# Fitting a helical minibinder to a monooxygenase

On this monooxygenase from Actinomycetota, the binder covers a surface of strands, loops and a short helical stretch, where nonpolar side chains lie among polar groups. The binder is a 93-residue miniprotein that meets it with its first and third helices. All structures and binding outcomes here are computational predictions, and none has been measured.

Target sequence: MTATREVGVDLQESGEDVRRMVTAIEKDNPGMRVTHLPGLIKVNSPGKLVIKRETIEDELGREWETHEFQLSIVSYYGNISDYDDDEIVISWDH

Starting binder: SIREELEEFLNNKADQMAELFRIALKMKGFSKKDVKEKVEKFRKVAQDYIEENLDSMVKEIEESEEPIEFAFSAVIIKFAVKMKKIIAQIANQ

Here is the predicted structure of the unmutated complex.
Amino acid sequence: MTATREVGVDLQESGEDVRRMVTAIEKDNPGMRVTHLPGLIKVNSPGKLVIKRETIEDELGREWETHEFQLSIVSYYGNISDYDDDEIVISWDH
Amino acid sequence: SIREELEEFLNNKADQMAELFRIALKMKGFSKKDVKEKVEKFRKVAQDYIEENLDSMVKEIEESEEPIEFAFSAVIIKFAVKMKKIIAQIANQ
């Protein structure tokens, strides 16, 4: 690992909605990597991963609440450093 | 070994799912007492499930004709699906 430790999430491949979510997450996290495995989408980002409600809703074309994120997650790598109605932040802080 | 790696991975994932469950319950306005009780119940059910099914899951990976990474992912996805169902059942109690 470089000086910036990667964080990430593994999302359950369950259809078009999760793929749109990945698109939204890519928009908010320059430099992130996406790896497709059967049934699973792995997302890795250097140092910080931000999932924003507004960007997700724009991509889905419907309302989405941040607590719904748990329905898509298989696992995450890092610490949840912020989790409110507007965004989820995964980093190694705390 | 596959067994040691899977066990450590599943226990870690259960902890992560419990933390996400706790956060979701708090955001939905459940009381501190209700959150604690529901999360503790999830942790117990998840622990029992891992203890009861670990050997079966290891066997599935060992007998798979797929590459090891693929077989591992398939088992983990099935585990996550089961845990999400348990979370939903507990949340509705």

Each round makes one mutation in the baseline, the best binder so far. Residues belong to the binder unless marked as the target's.

## The first helix and the patch around target Leu40

Gln16 rests against target Tyr76 and hydrogen-bonds to its backbone, so what happens with asparagine in place of Gln16? Predicted affinity is far lower, and glutamine stays. The variant cannot be placed on the target with confidence. Asparagine keeps the amide but is one carbon shorter, so it may fail to reach that backbone.

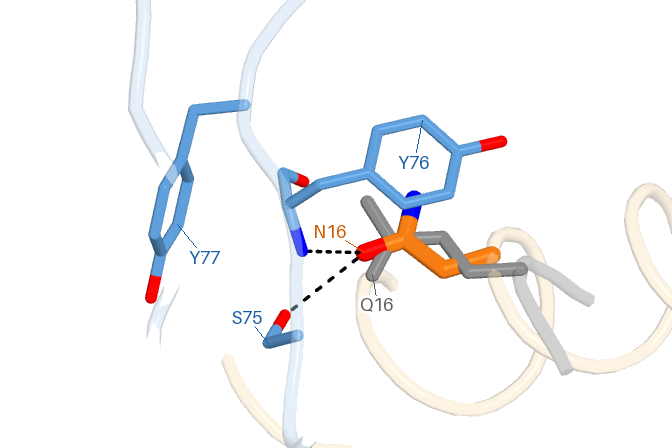
Asparagine (orange) in place of Gln16 (gray), with target Ser75, Tyr76 and Tyr77 in blue. The close-ups each come from a single predicted structure, whose polar contacts are dashed; a bond that most other predictions lack is treated as absent in the text.

On the third helix, Ser73 only grazes target Leu37 and Leu40. How does valine in place of Ser73 fare? It is predicted to bind better and becomes the baseline. Valine settles against target Leu40, and Ile77 gains contact with target Gln12. A nonpolar side chain probably suits this leucine patch better than a hydroxyl.

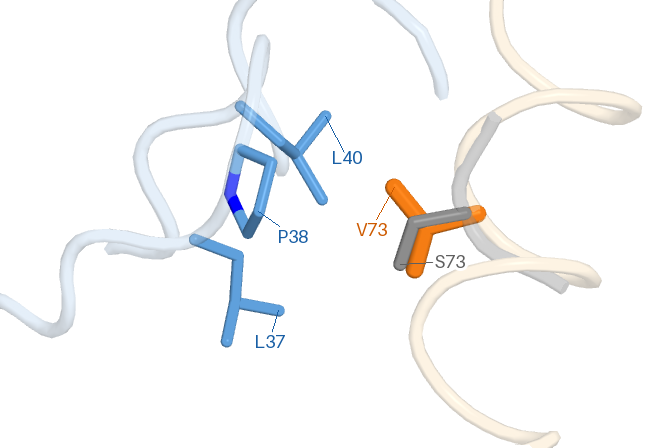
Valine in place of Ser73, beside target Leu37, Pro38 and Leu40.

Asn12, on the first helix, has no consistent target contact. Does threonine in place of Asn12 matter? The mutation is predicted to be neutral and is not kept. Threonine finds no partner either, and Ile77 loses its contact with target Gln12 at no evident cost.

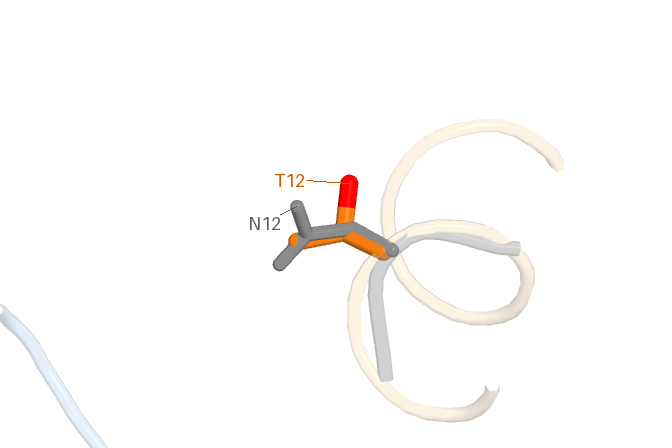
Threonine in place of Asn12, with no target residue near enough to draw.

With Val73 present, and Gln16 still bonded to the backbone of target Tyr76, what does asparagine in place of Gln16 do? It is again predicted to weaken binding greatly, and the baseline stands. No reliable binding arrangement emerges, which suggests that glutamine's reach matters in this background too.

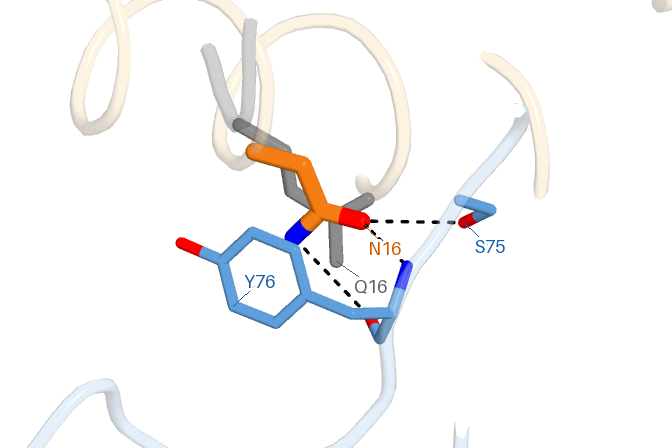
Asparagine in place of Gln16, beside target Ser75 and Tyr76.

One helical turn along, Glu19 just brushes target Tyr76. What follows from alanine in place of Glu19? The variant is inferior by the score, so glutamate remains. Alanine makes the same faint contact. Ile77 leaves target Gln12, but it also did so in the neutral threonine round, so the contacts do not explain this result.

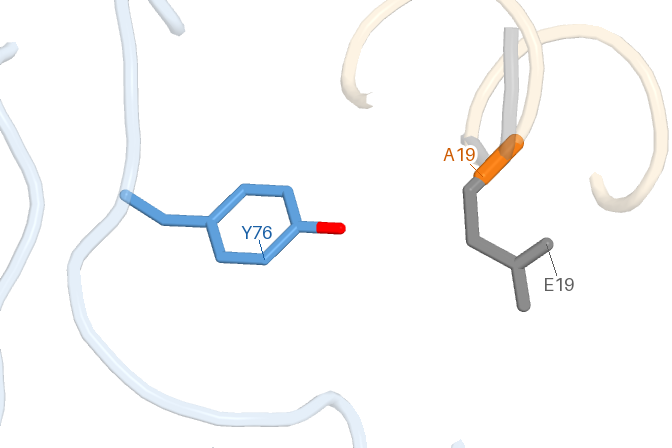
Alanine in place of Glu19, near target Tyr76.

## Along the target from Gln70 to Tyr76

Ile76, on the third helix, hardly reaches target Val74. What about glutamate in place of Ile76? This is predicted to strengthen binding and is carried forward. Glutamate lies against target Val74, and the backbone of Leu20 gains a hydrogen bond to target Gln70. These gains may outweigh the repulsion expected from target Asp10 nearby.

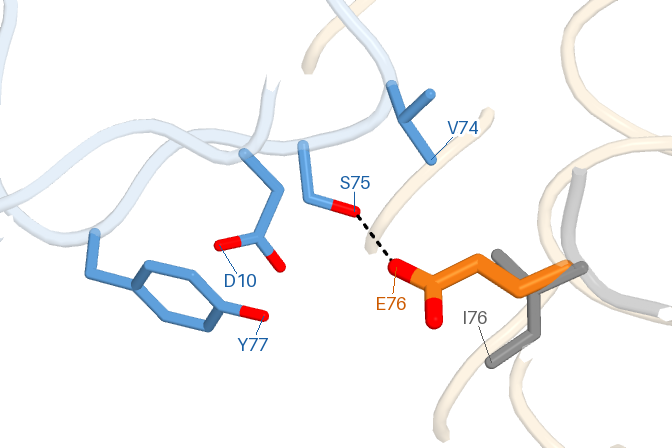
Glutamate in place of Ile76, with target Asp10, Val74, Ser75 and Tyr77.

Leu20 nestles among target Gln70, Ile73, Tyr76 and Tyr83. How does the site respond to tyrosine in place of Leu20? The variant is predicted to bind far worse, and leucine stays. Tyrosine keeps those neighbours and adds target Ile80, while Gln16 gains a backbone hydrogen bond to target Tyr76. However, the bond to target Gln70 disappears and Lys13 leaves target Ser75. The larger ring may push the first helix out of position.

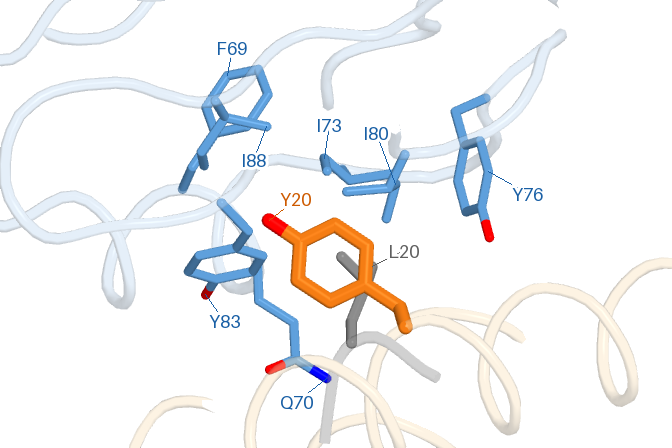
Tyrosine in place of Leu20, among target residues including Gln70, Ile73, Tyr76, Ile80 and Tyr83.

In the baseline, Lys13 leans on target Ser75. What does methionine in place of Lys13 bring? Predicted affinity is higher, making this the new baseline. Methionine contacts target Val74, plausibly a good partner for an uncharged, flexible chain. Met27 also meets target His67, Glu76 is no longer close to target Asp10, and the backbone bond to target Gln70 passes from Leu20 to Phe21.

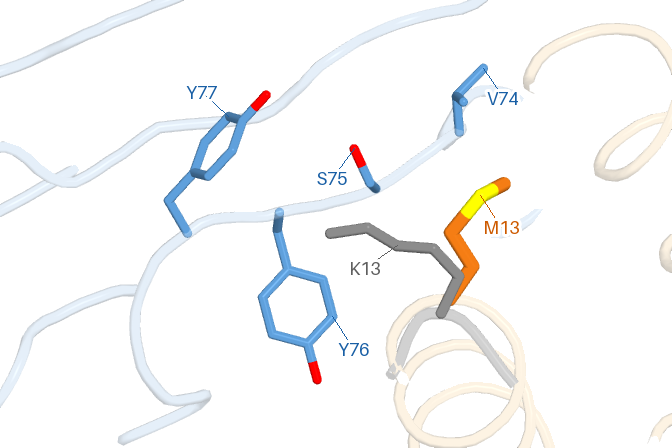
Methionine in place of Lys13, alongside target Val74 through Tyr77.

## From target Gln12 across to Tyr83

Val81, on the third helix, skims target Gln12. Does asparagine in place of Val81 make a difference? Predicted affinity is about the same, so valine is retained. Asparagine hydrogen-bonds to target Gln12, which Ile77 now touches too, while Met27 loses target His67. The new bond may only repay the cost of taking two amides away from water.

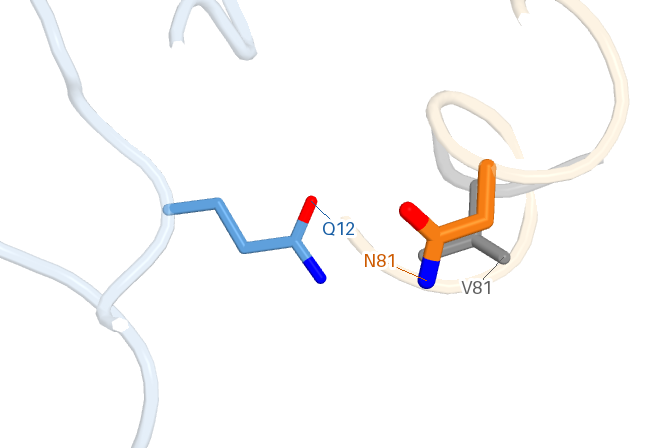
Asparagine in place of Val81, near target Gln12.

Late in the first helix, Met27 touches target His67, Tyr83, Asp84 and Asp85. How does arginine in place of Met27 compare? The two are level by the score, and methionine stays. Arginine forms a salt bridge with target Asp85 and a hydrogen bond to the backbone of target Tyr83. Among other shifts, hydrogen bonds from Phe21 to target Gln70 and Lys84 to target Gln12 vanish, perhaps cancelling the gain.

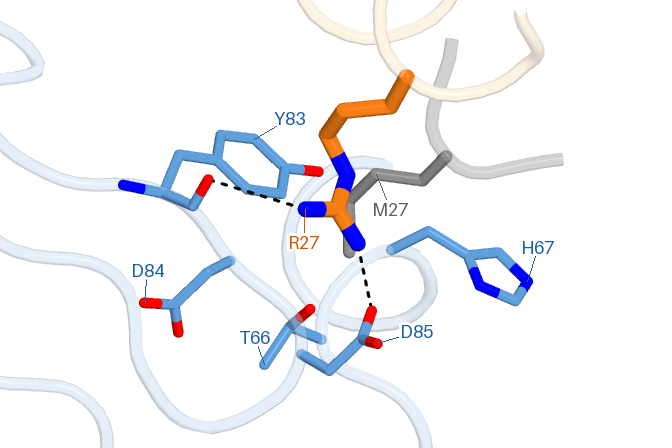
Arginine in place of Met27, with target Thr66, His67, Tyr83, Asp84 and Asp85.

Met17 makes only glancing contact with target Gln70, Ile73 and Val74. What comes of histidine in place of Met17? The mutation is predicted to be beneficial and joins the baseline. Histidine hydrogen-bonds to the backbone of target Val74, probably anchoring the helix in a way methionine cannot. Neighbours adjust too: Gln16 adds contact with target Ser75, and Leu20 takes back the bond to target Gln70.

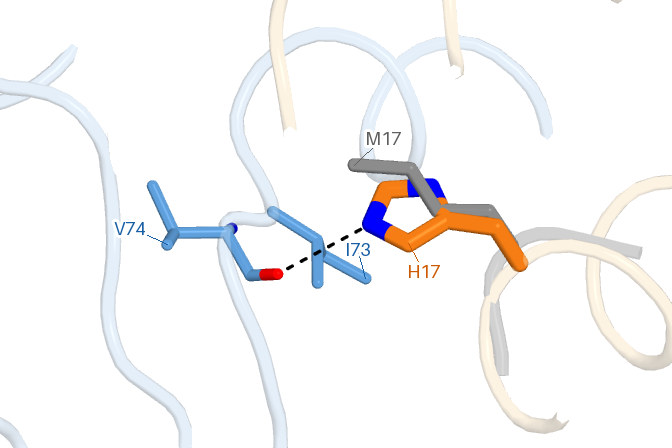
Histidine in place of Met17, beside target Ile73 and Val74.

With His17 installed and Val81 still skimming target Gln12, how does asparagine in place of Val81 do? It is predicted to be neutral once more and is left out. This time asparagine only brushes target Gln12, with no hydrogen bond, so the pairing appears marginal.

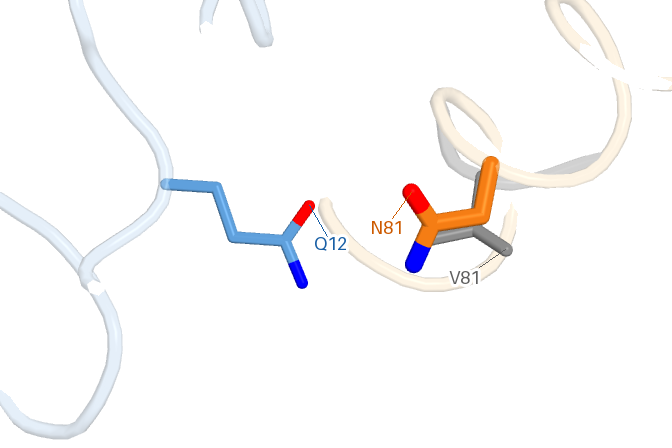
Asparagine in place of Val81, shown with target Gln12.

Phe9, early in the first helix, has no lasting target contact. What is the effect of glutamine in place of Phe9? Predicted binding is essentially unchanged, and the baseline holds. Glutamine grazes target Ser75, probably too lightly to matter.

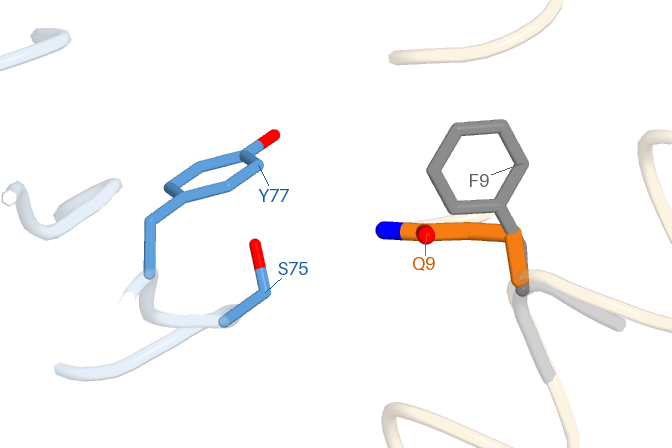
Glutamine in place of Phe9, near target Ser75 and Tyr77.

Ile23 sits against target Ile80 and Tyr83. Does methionine in place of Ile23 shift the balance? It is predicted to bind about as well and is not adopted. Methionine covers the same pair, suggesting that either nonpolar chain serves. Met27 and Lys28 pick up target His67 without evident benefit.

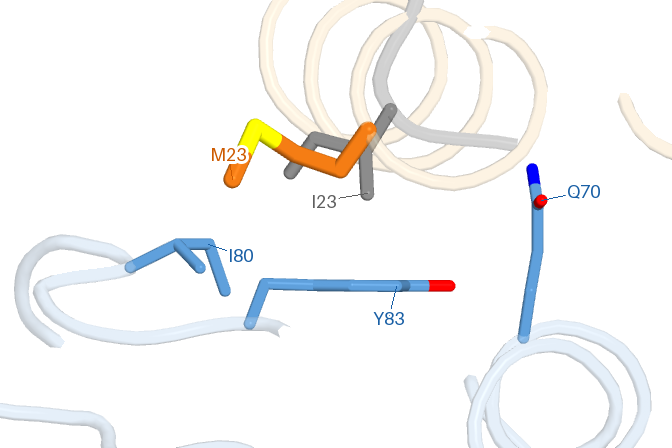
Methionine in place of Ile23, with target Gln70, Ile80 and Tyr83.

## The third helix over target Val74

Ala80 sets its methyl group against target Val74. What happens with tryptophan in place of Ala80? The mutation is predicted to be deleterious and is dropped. Tryptophan touches target Gln12, Ile73 and Val74 and hydrogen-bonds to the backbone of target Ile73. Yet Lys84 loses its hold on target Leu71, and Glu76, while gaining contacts, nears the like charge of target Asp10. The bulky ring may disturb how the helix sits.

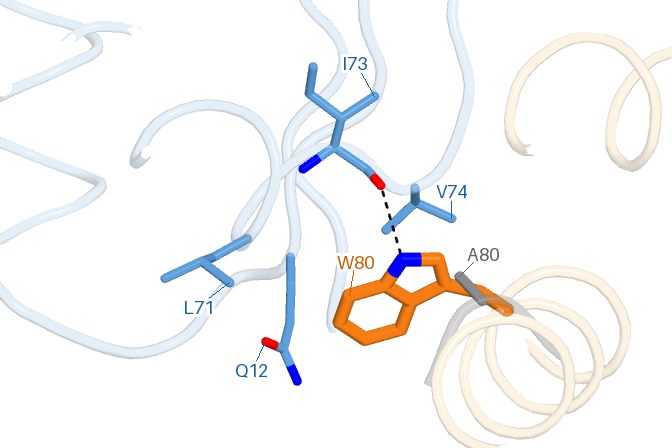
Tryptophan in place of Ala80, among target Gln12, Leu71, Ile73 and Val74.

At that same contact with target Val74, what about the more flexible methionine in place of Ala80? Predicted affinity is lower than the baseline's, and alanine stays. Methionine touches target Gln12 and Val74, while Lys84 trades its bonds to the backbone of target Leu71 and Ile73 for one to that of target Gln70. Both larger residues thus seem to displace Lys84.

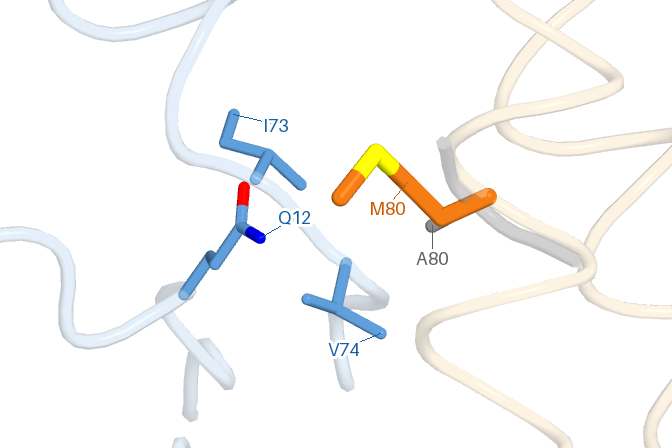
Methionine in place of Ala80, beside target Gln12, Ile73 and Val74.

## The whole interface

The best design carries Met13, His17, Val73 and Glu76. It is predicted to bind far better than the start, with a confidently modelled interface.

Final binder: SIREELEEFLNNMADQHAELFRIALKMKGFSKKDVKEKVEKFRKVAQDYIEENLDSMVKEIEESEEPIEFAFVAVEIKFAVKMKKIIAQIANQ

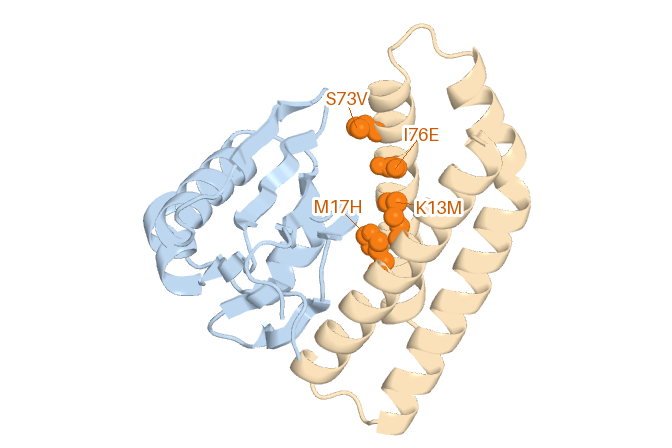
The final complex, with the target pale blue, the binder pale orange and side chains that differ from the start as orange spheres.

The predictions favor a binder that hydrogen-bonds to the target's exposed backbone: Gln16 to target Tyr76, His17 to target Val74, and Lys84 to target Leu71 and Ile73. Around these bonds they favor nonpolar side chains of fitting size, with Met13 on target Val74, Leu20 among target Ile73, Tyr76 and Ile80, and isoleucine or methionine at position 23. On the third helix, Val73 covers target Leu40, alongside Phe70 and Ile77, neither of which is varied here. Glutamate is preferred to alanine at 19 and to isoleucine at 76, for less clear reasons.

The changes to avoid, by these predictions, are shortening Gln16, putting tyrosine at position 20 and enlarging Ala80. An added contact is best judged together with whatever it displaces.